The surface covered by this binder is made mostly of loops on a BspA family leucine-rich repeat surface protein from Campylobacterales. These loops present several tryptophans, with polar, charged and small aliphatic side chains among them. The binder is a 69-residue miniprotein. All structures here are models, and computation rather than measurement decides whether a replacement strengthens, weakens or preserves binding.

The target, possibly one domain of the full protein, has the sequence: MKNTHKNTTKPHKYTPKTNEDLAKLAQDESIYLGDIDTSAITDMSWLFQGSERKDFSGIETWDTSSVTNMSGMFASAEFFNHPIGSWDTSSVKDMSWMFKDAISFNQPLDSWDVSSAESIVGMFWGATAFSQPLHSWDIRKDASRHSVFVRSGVSEYPKWIEA

The starting binder has the sequence: MLLLILKAPNVTVYAKYEGKKVYAKVIDKDGNVIEEVYNAKAKRLIYQVAHKLLSKFLEGEFEEKVIEQ

Predicted complex (target, then binder):
């Protein structure tokens, strides 16, 4: 018996293989981020560092399942405030500085699997708008976690910050 | 030339981009250089190099200063 519904996954316009190739596409504000196939990418570190991009539509559709490094990904991306709670973060080992000085960012991240993270140092450093609850995060005992919320909008630190 | 200084109580990271190279070092509170990195890549990587170095040694809050000429 044949399946009558249609599974139409159209090819993406762009299939970068490296962080540097992905960064060139990300820096081009005329490119819809949903046109990028990120499935081959393991390193998204510093991808939007200092970005002045205002429209991040489509980024929520990125396949992050192979990504191990998100360090500094949105550092100083002053206009970034797009929902990314749907991302598969289960392979990410480095989230240090990810939202450093991302002054507009305030989206829920409580659904993220952070159990593989080895460092979250300075993850929200200077993220003045960020005030989302993260008490549910299961952070490894050996993970580095200095200065996670310094100068952020978080007023009540999760208990795991002290481990 | 771009110079980035990340100053923490226990270490200071200096990173510069000059002559198409990124150079960075970590200095402890006694003035000893405890790690150095050379990278002949794009200017944007100065932040990645400097923060990676800081993350290895950071024991508190830090201050950041950027000097651009």
């Amino acid at each position: 018996m044949k399946n009558t519904h249609k599974n139409t996954t159209k090819p993406h316009k762009y299939t970068p293989k490296t962080n540097e190739d992905l960064a060139k596409l990300a820096q081009d504000e005329s490119i819809y981020l949903g046109d990028i196939d990120t499935s081959a990418i393991t390193d998204m570190s510093w991808l939007f560092q200092g970005s002045e991009r205002k429209d991040f539509s489509g980024i929520e559709t990125w396949d992050t399942s192979s990504v191990t490094n998100m360090s500094g990904m949105f550092a100083s991306a002053e206009f970034f405030n797009h929902p990314i709670g749907s991302w598969d973060t289960s392979s990410v080992k480095d989230m240090s500085w990810m939202f450093k000085d991302a002054i507009s960012f305030n989206q829920p991240l409580d659904s993220w699997d952070v159990s593989s993270a080895e460092s979250i140092v300075g993850m929200f450093w200077g993220a003045t708008a960020f005030s989302q609850p993260l008490h549910s995060w299961d952070i490894r005992k050996d993970a580095s976690r200095h200065s996670v919320f310094v100068r952020s909008g978080v007023s009540e630190y999760p208990k795991w910050i002290e481990a | 030339m771009l110079l980035l200084i990340l100053k923490a109580p226990n270490v200071t990271v200096y990173a510069k981009y000059e002559g198409k190279k990124v150079y960075a070092k970590v200095i402890d509170k006694d003035g000893n250089v405890i790690e150095e990195v050379y990278n002949a890549k794009a200017k944007r990587l100065i932040y990645q190099v400097a923060h990676k170095l800081l993350s290895k040694f950071l024991e508190g809050e830090f201050e950041e200063k950027v000097i651009e000429q």

In the starting model, the binder's helix lays Q48, H51, L54 and S55 across the target's W46, W97 and K100. The following loop, from L58 to F62, meets the target's W97, W125, H146, S147 and V150, and binder E64 forms a salt bridge with target K100. Each design alters the current lead, initially the starting binder, and is compared with it.

Predicted effect on affinity, L54->Y: strongly detrimental. In the current lead, L54 projects from the helix and rests against target W97. With tyrosine, the binder can no longer be placed reliably on the target. Aromatic rings often pair well with tryptophan, but this site probably cannot accommodate a longer, more rigid side chain with a polar tip.

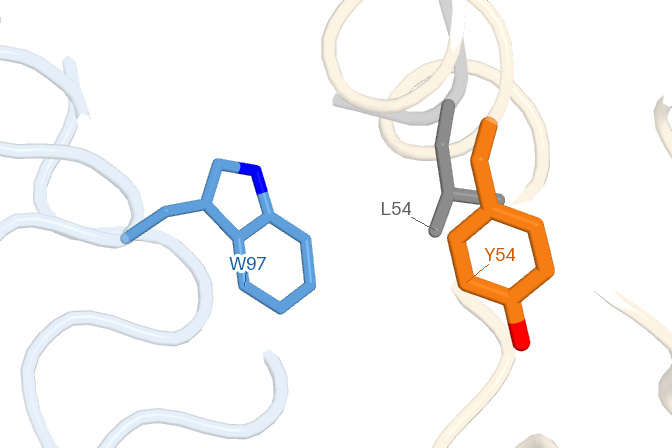
L54->Y beside target W97, with the old side chain in gray, the new one in orange and the target in blue. Only one of the repeated predictions is pictured each time, with dashes for its possible hydrogen bonds; the text goes by what most predictions agree on, which may be fewer bonds.

F62->Q in the binder is expected to lower affinity for the target. The phenylalanine sits in the loop after the helix and lies against both W97 and W125 of the target. The glutamine form has no dependable binding geometry. A flexible, polar amide is presumably a poor substitute for a flat hydrophobic ring next to these tryptophans.

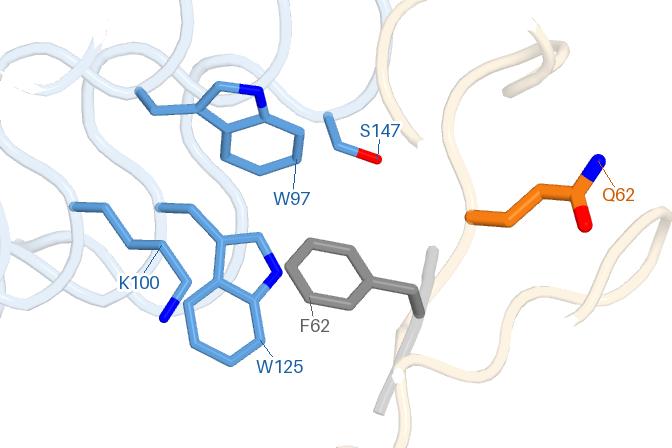
F62->Q, laid onto the earlier design's pose, with target W97, K100, W125 and S147.

Against the target, the E59->K form is predicted to perform on a par with the current lead. In the binder's loop, E59 only grazes target H146, and lysine only grazes S147. Nearby, binder L58 loses its packing and backbone hydrogen bond with H146, while binder E61 gains a salt bridge to target R151. These changes may offset each other, and the glutamate stays.

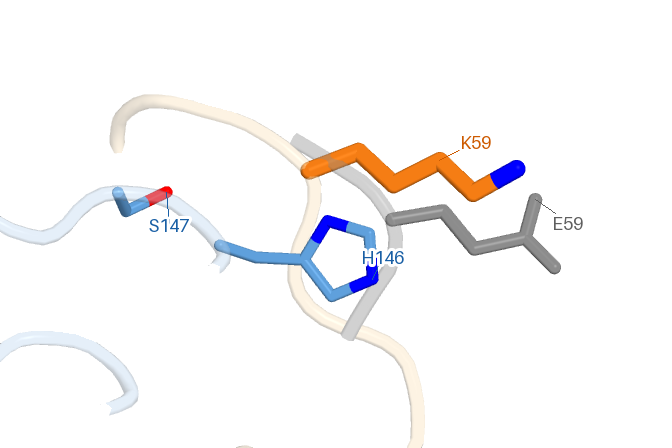
E59->K with target H146 and S147.

Introduced into the current lead, Q48->D produces a predicted loss in binding. Q48 lies on the helix against target W46. Aspartate keeps that contact and adds a hydrogen bond to W46, and binder E61 again pairs with target R151. The contacts do not explain the loss, although placing a negative charge against a tryptophan may cost more in lost hydration than a hydrogen bond repays.

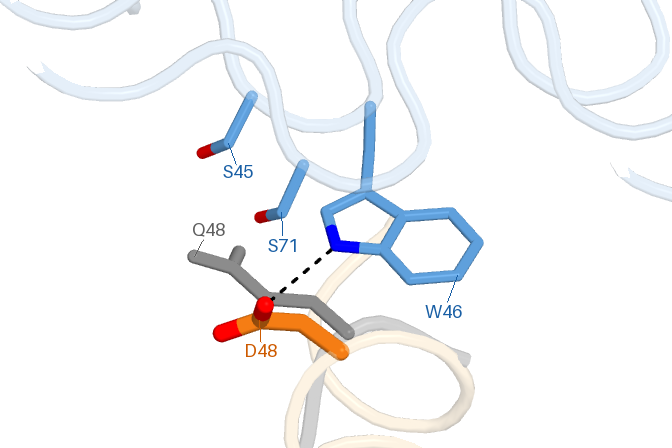
Q48->D with target S45, W46 and S71.

Under the E61->L variant, modelled interaction with the target is strongly disfavoured. The loop residue E61 leans on target V150, which makes leucine look like a natural partner, yet the leucine form finds no convincing position on the target. The packing contact gives no reason for this. The carboxylate may help by remaining hydrated or by complementing the positive charge of target R151.

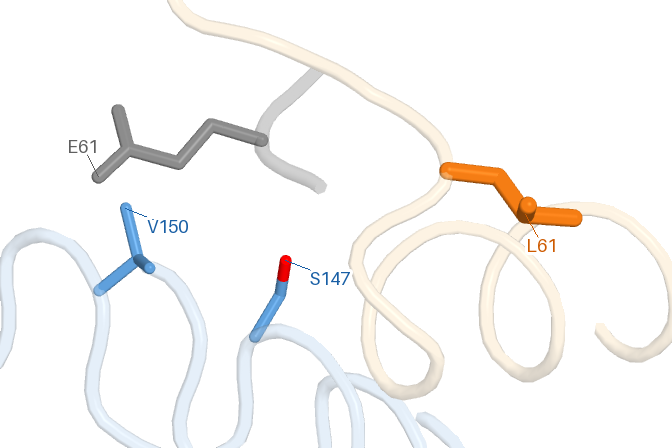
E61->L, laid onto the earlier design's pose, with target S147 and V150.

As long as P9->E is included, the binder is expected to track the current lead closely. Position 9 lies in a loop, and neither residue makes lasting contact with the target. Exchanging a rigid proline for a charged side chain appears to matter little here, and the replacement is not carried forward.

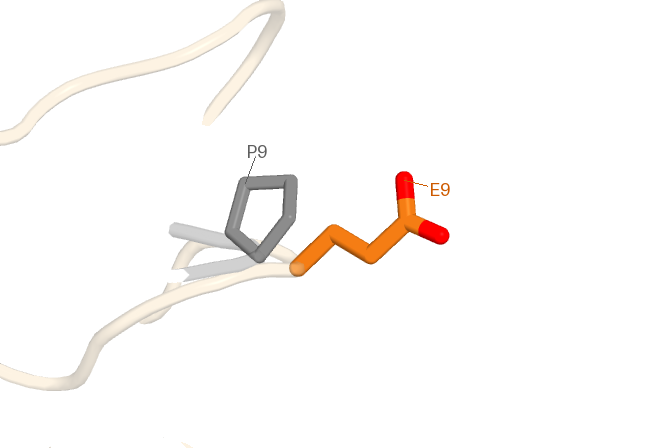
P9->E, with no target residue close enough to be drawn.

Predicted effect on affinity, L54->G: strongly detrimental. Glycine removes the side chain that covers target W97, and no reliable complex emerges. It also tends to destabilize helices. Taken with the tyrosine result, this suggests that position 54 needs hydrophobic bulk of about the size and shape of leucine.

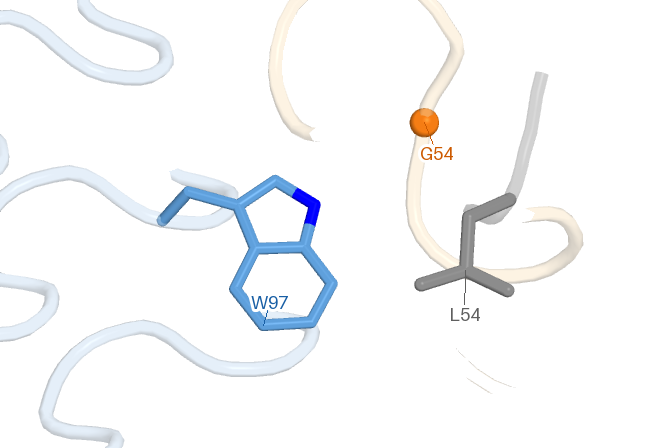
L54->G with target W97.

E59->D in the binder is expected to leave affinity for the target intact. The shorter aspartate brushes target H146 just as glutamate does. Since both shortening the side chain and reversing its charge are tolerated, it probably contributes little to the interface. The current lead keeps E59.

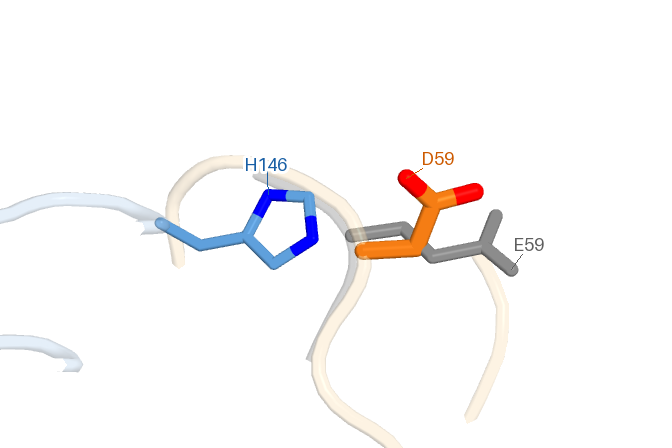
E59->D with target H146.

Against the target, the S55->Y form is predicted to perform far worse than the current lead. S55, on the helix, forms a hydrogen bond with target W97, whereas the tyrosine form cannot be positioned with any certainty. Tyrosine also has a hydroxyl, but carries it on a large ring that probably does not fit where the helix approaches the target so closely.

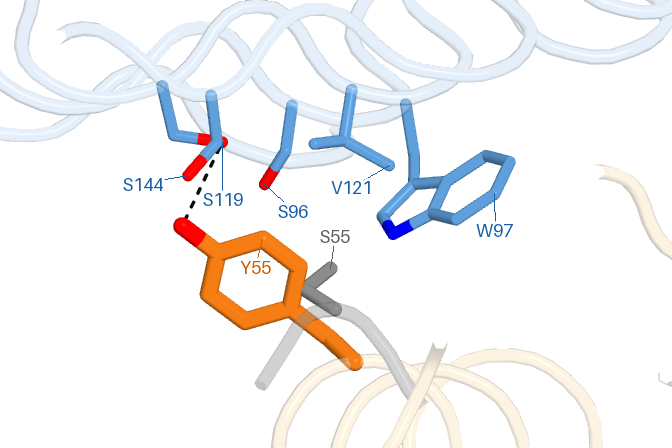
S55->Y with target S96, W97, S119, V121 and S144.

Introduced into the current lead, Y47->V produces a predicted gain in binding. The helix residue Y47 only skims target W46 and Q49, while the smaller valine settles against W46. Next door, binder Q48 gains a hydrogen bond to target Q49. Binder E64 also comes close to the like-charged target D101, evidently without cancelling the benefit. A compact side chain seems to let this part of the helix sit better, and the V47 design becomes the current lead.

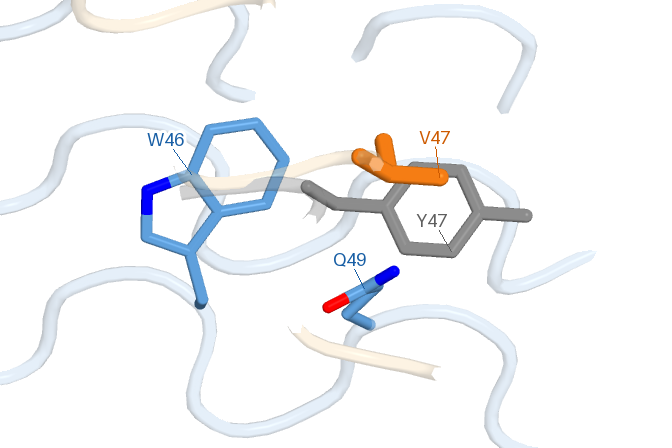
Y47->V with target W46 and Q49.

Under the L45->R variant, modelled interaction with the target is favoured. Neither leucine nor arginine at this helix position makes persistent contact with the target, so the contacts leave the gain unexplained. Arginine might suit a solvent-exposed position better, or offer long-range attraction to acidic target residues. R45 joins V47 in the current lead.

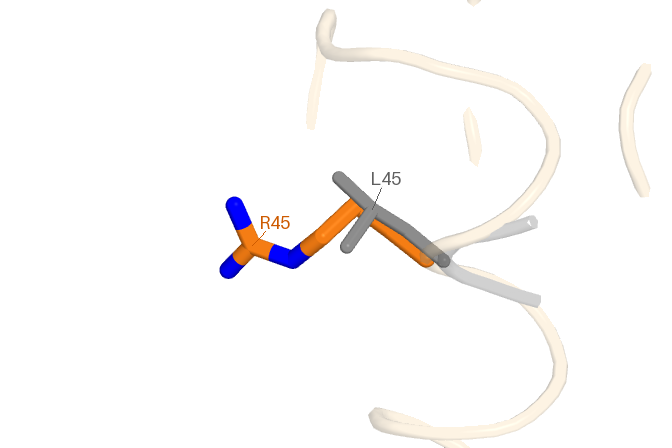
L45->R, with no target residue close enough to be drawn.

As long as A42->S is included, the binder is predicted to outbind the current lead. Position 42 lies in the loop just before the helix, and neither alanine nor serine holds a contact with the target. The neighbouring binder residue K41, however, gains a salt bridge to target E20. Serine often caps the start of a helix, and it may steady this turn so that the lysine reaches its partner. The current lead now carries A42->S + L45->R + Y47->V.

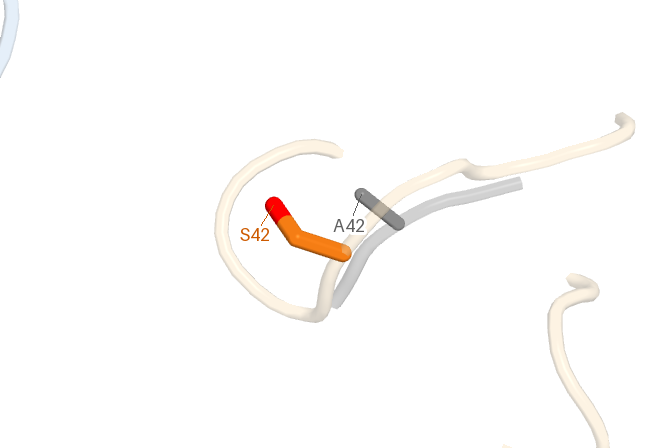
A42->S, with no target residue close enough to be drawn.

Predicted effect on affinity, V47->Y: detrimental. The restored tyrosine presses on target Q49 as well as W46, but the binder shifts on the target. Binder R44 and Q48 lose their hydrogen bonds to Q49, and K41 trades its salt bridge with E20 for simple packing. New hydrogen bonds, from binder S42 to target E20 and from R44 to target N19, apparently do not compensate. The larger side chain seems to enlarge its own contact at its neighbours' expense, and valine stays.

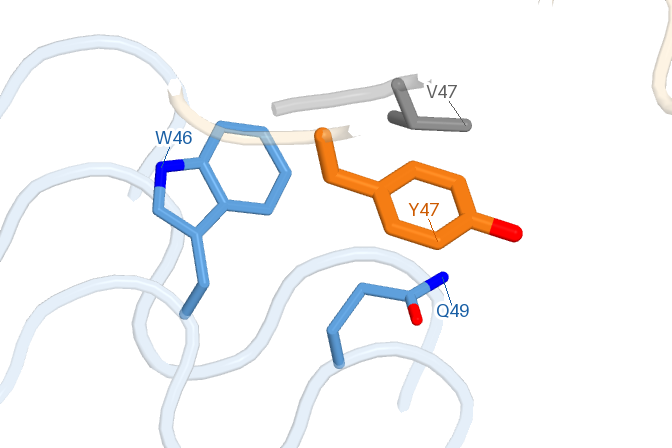
V47->Y with target W46 and Q49.

Q48->E in the binder is expected to lower affinity for the target sharply. Glutamate still lies against target W46 but lacks the hydrogen bond to Q49. Backbone hydrogen bonds also disappear, between binder R44 and Q49, and between binder L58 and G60 and target H146. Added packing of V47 on Q49 and of L58 on W97 does not offset this. Glutamate has nearly the shape of glutamine, so this result and the aspartate result both point to a preference for a neutral amide, which can donate hydrogen bonds, over a negative charge.

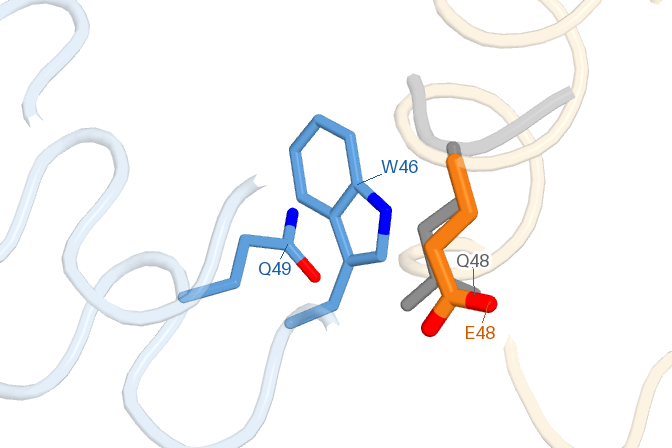
Q48->E with target W46 and Q49.

Against the target, the K41->P form is predicted to perform far worse than the current lead. The loop lysine forms a salt bridge with target E20, while proline makes no sustained contact. Proline both removes the charge and restricts the backbone before the helix, and either effect could contribute.

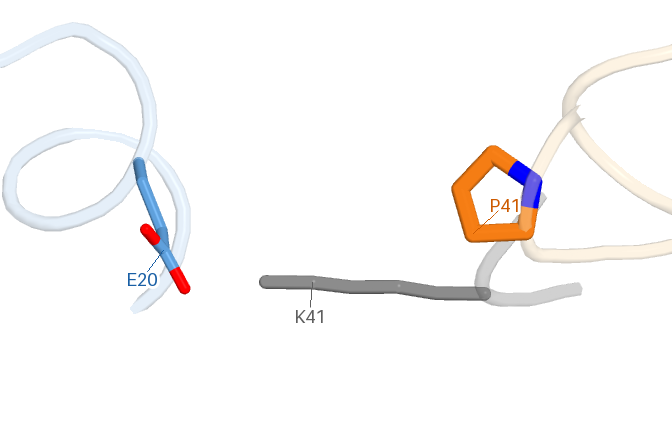
K41->P with target E20.

Introduced into the current lead, V47->I produces a predicted loss in binding. Isoleucine is only one carbon larger, yet it merely grazes target W46 and Q49, where valine packs against W46. Binder R44 gains a hydrogen bond to the W46 backbone, but the salt bridge from K41 to E20 is lost. As with tyrosine, extra bulk here seems to disturb the seating of the start of the helix.

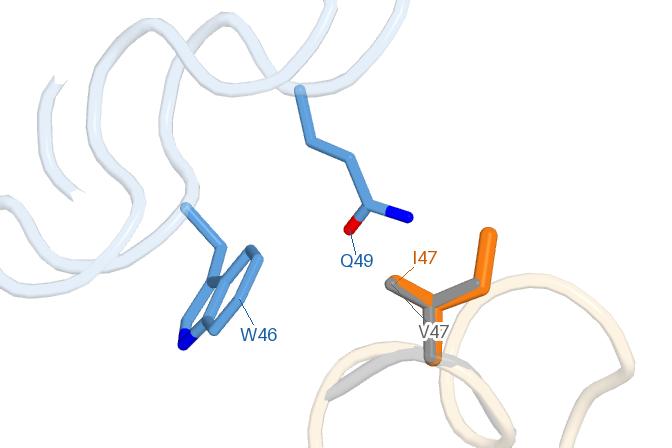
V47->I with target W46 and Q49.

Under the K43->R variant, modelled interaction with the target is essentially unaffected. The replacement preserves a positive charge at the start of the helix, where neither side chain stays in touch with the target. The current lead retains lysine.

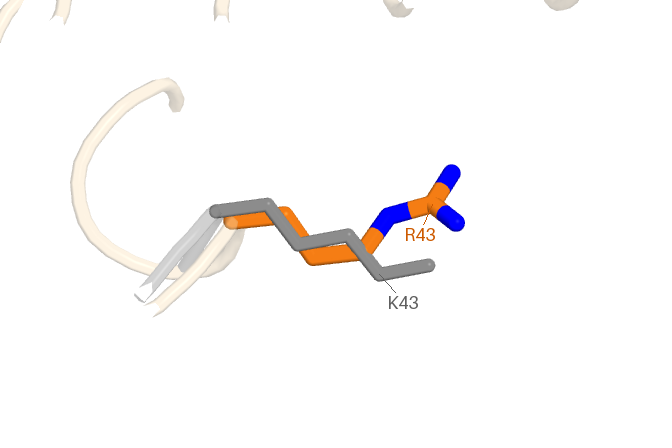
K43->R, with no target residue close enough to be drawn.

As long as S55->D is included, the binder is expected to underperform the current lead by a wide margin. In the current lead, S55 nestles against target W97 and V121, and with aspartate no trustworthy arrangement of the complex remains. A carboxylate would probably lose hydration between these largely nonpolar side chains. Together with the tyrosine result, this suggests a site for a small, uncharged residue.

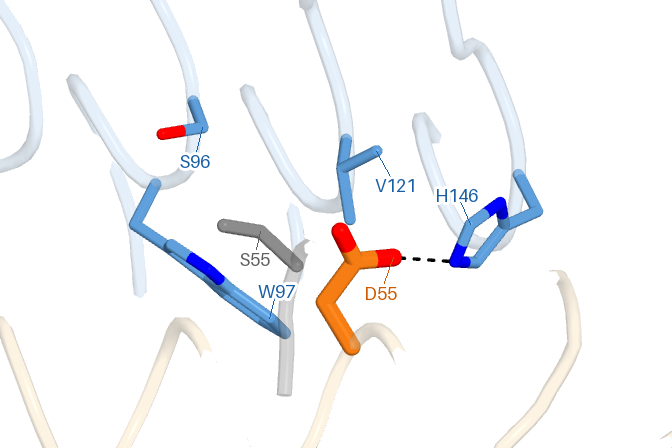
S55->D with target S96, W97, V121 and H146.

The best design overall is A42->S + L45->R + Y47->V. It is predicted to bind far better than the starting binder, and its interface is modelled with confidence.

Its sequence is: MLLLILKAPNVTVYAKYEGKKVYAKVIDKDGNVIEEVYNAKSKRRIVQVAHKLLSKFLEGEFEEKVIEQ

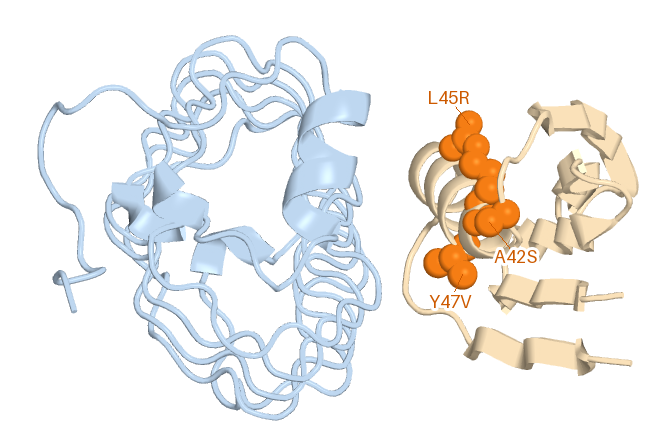
The whole final complex, with the target in pale blue, the binder in pale orange and the side chains that differ from the start as orange spheres.

The predictions favour a binder that covers this target's tryptophans with closely fitted side chains. Around target W97, they call for a medium-sized aliphatic residue at binder position 54, a small neutral one at 55, and an aromatic ring at 62 that also reaches W125. Against target W46, they favour compact valine at 47 and glutamine at 48, which also hydrogen bonds to Q49. Binder H51 spans W46, W97 and K100, and L58 and G60 make backbone hydrogen bonds in the H146 and S147 region, although these positions are not varied.

Around this centre, the best model pairs binder K41 with target E20, E63 with R151 and E64 with K100. The predictions also favour keeping glutamate at 61 beside V150, and prefer serine at 42 and arginine at 45 despite their lack of direct contact. Positions 9, 43 and 59 tolerate the replacements tried. The changes to avoid are extra bulk at 47, 54 or 55, glycine at 54, negative charge at 48 or 55, proline at 41, leucine at 61 and a polar amide in place of the ring at 62.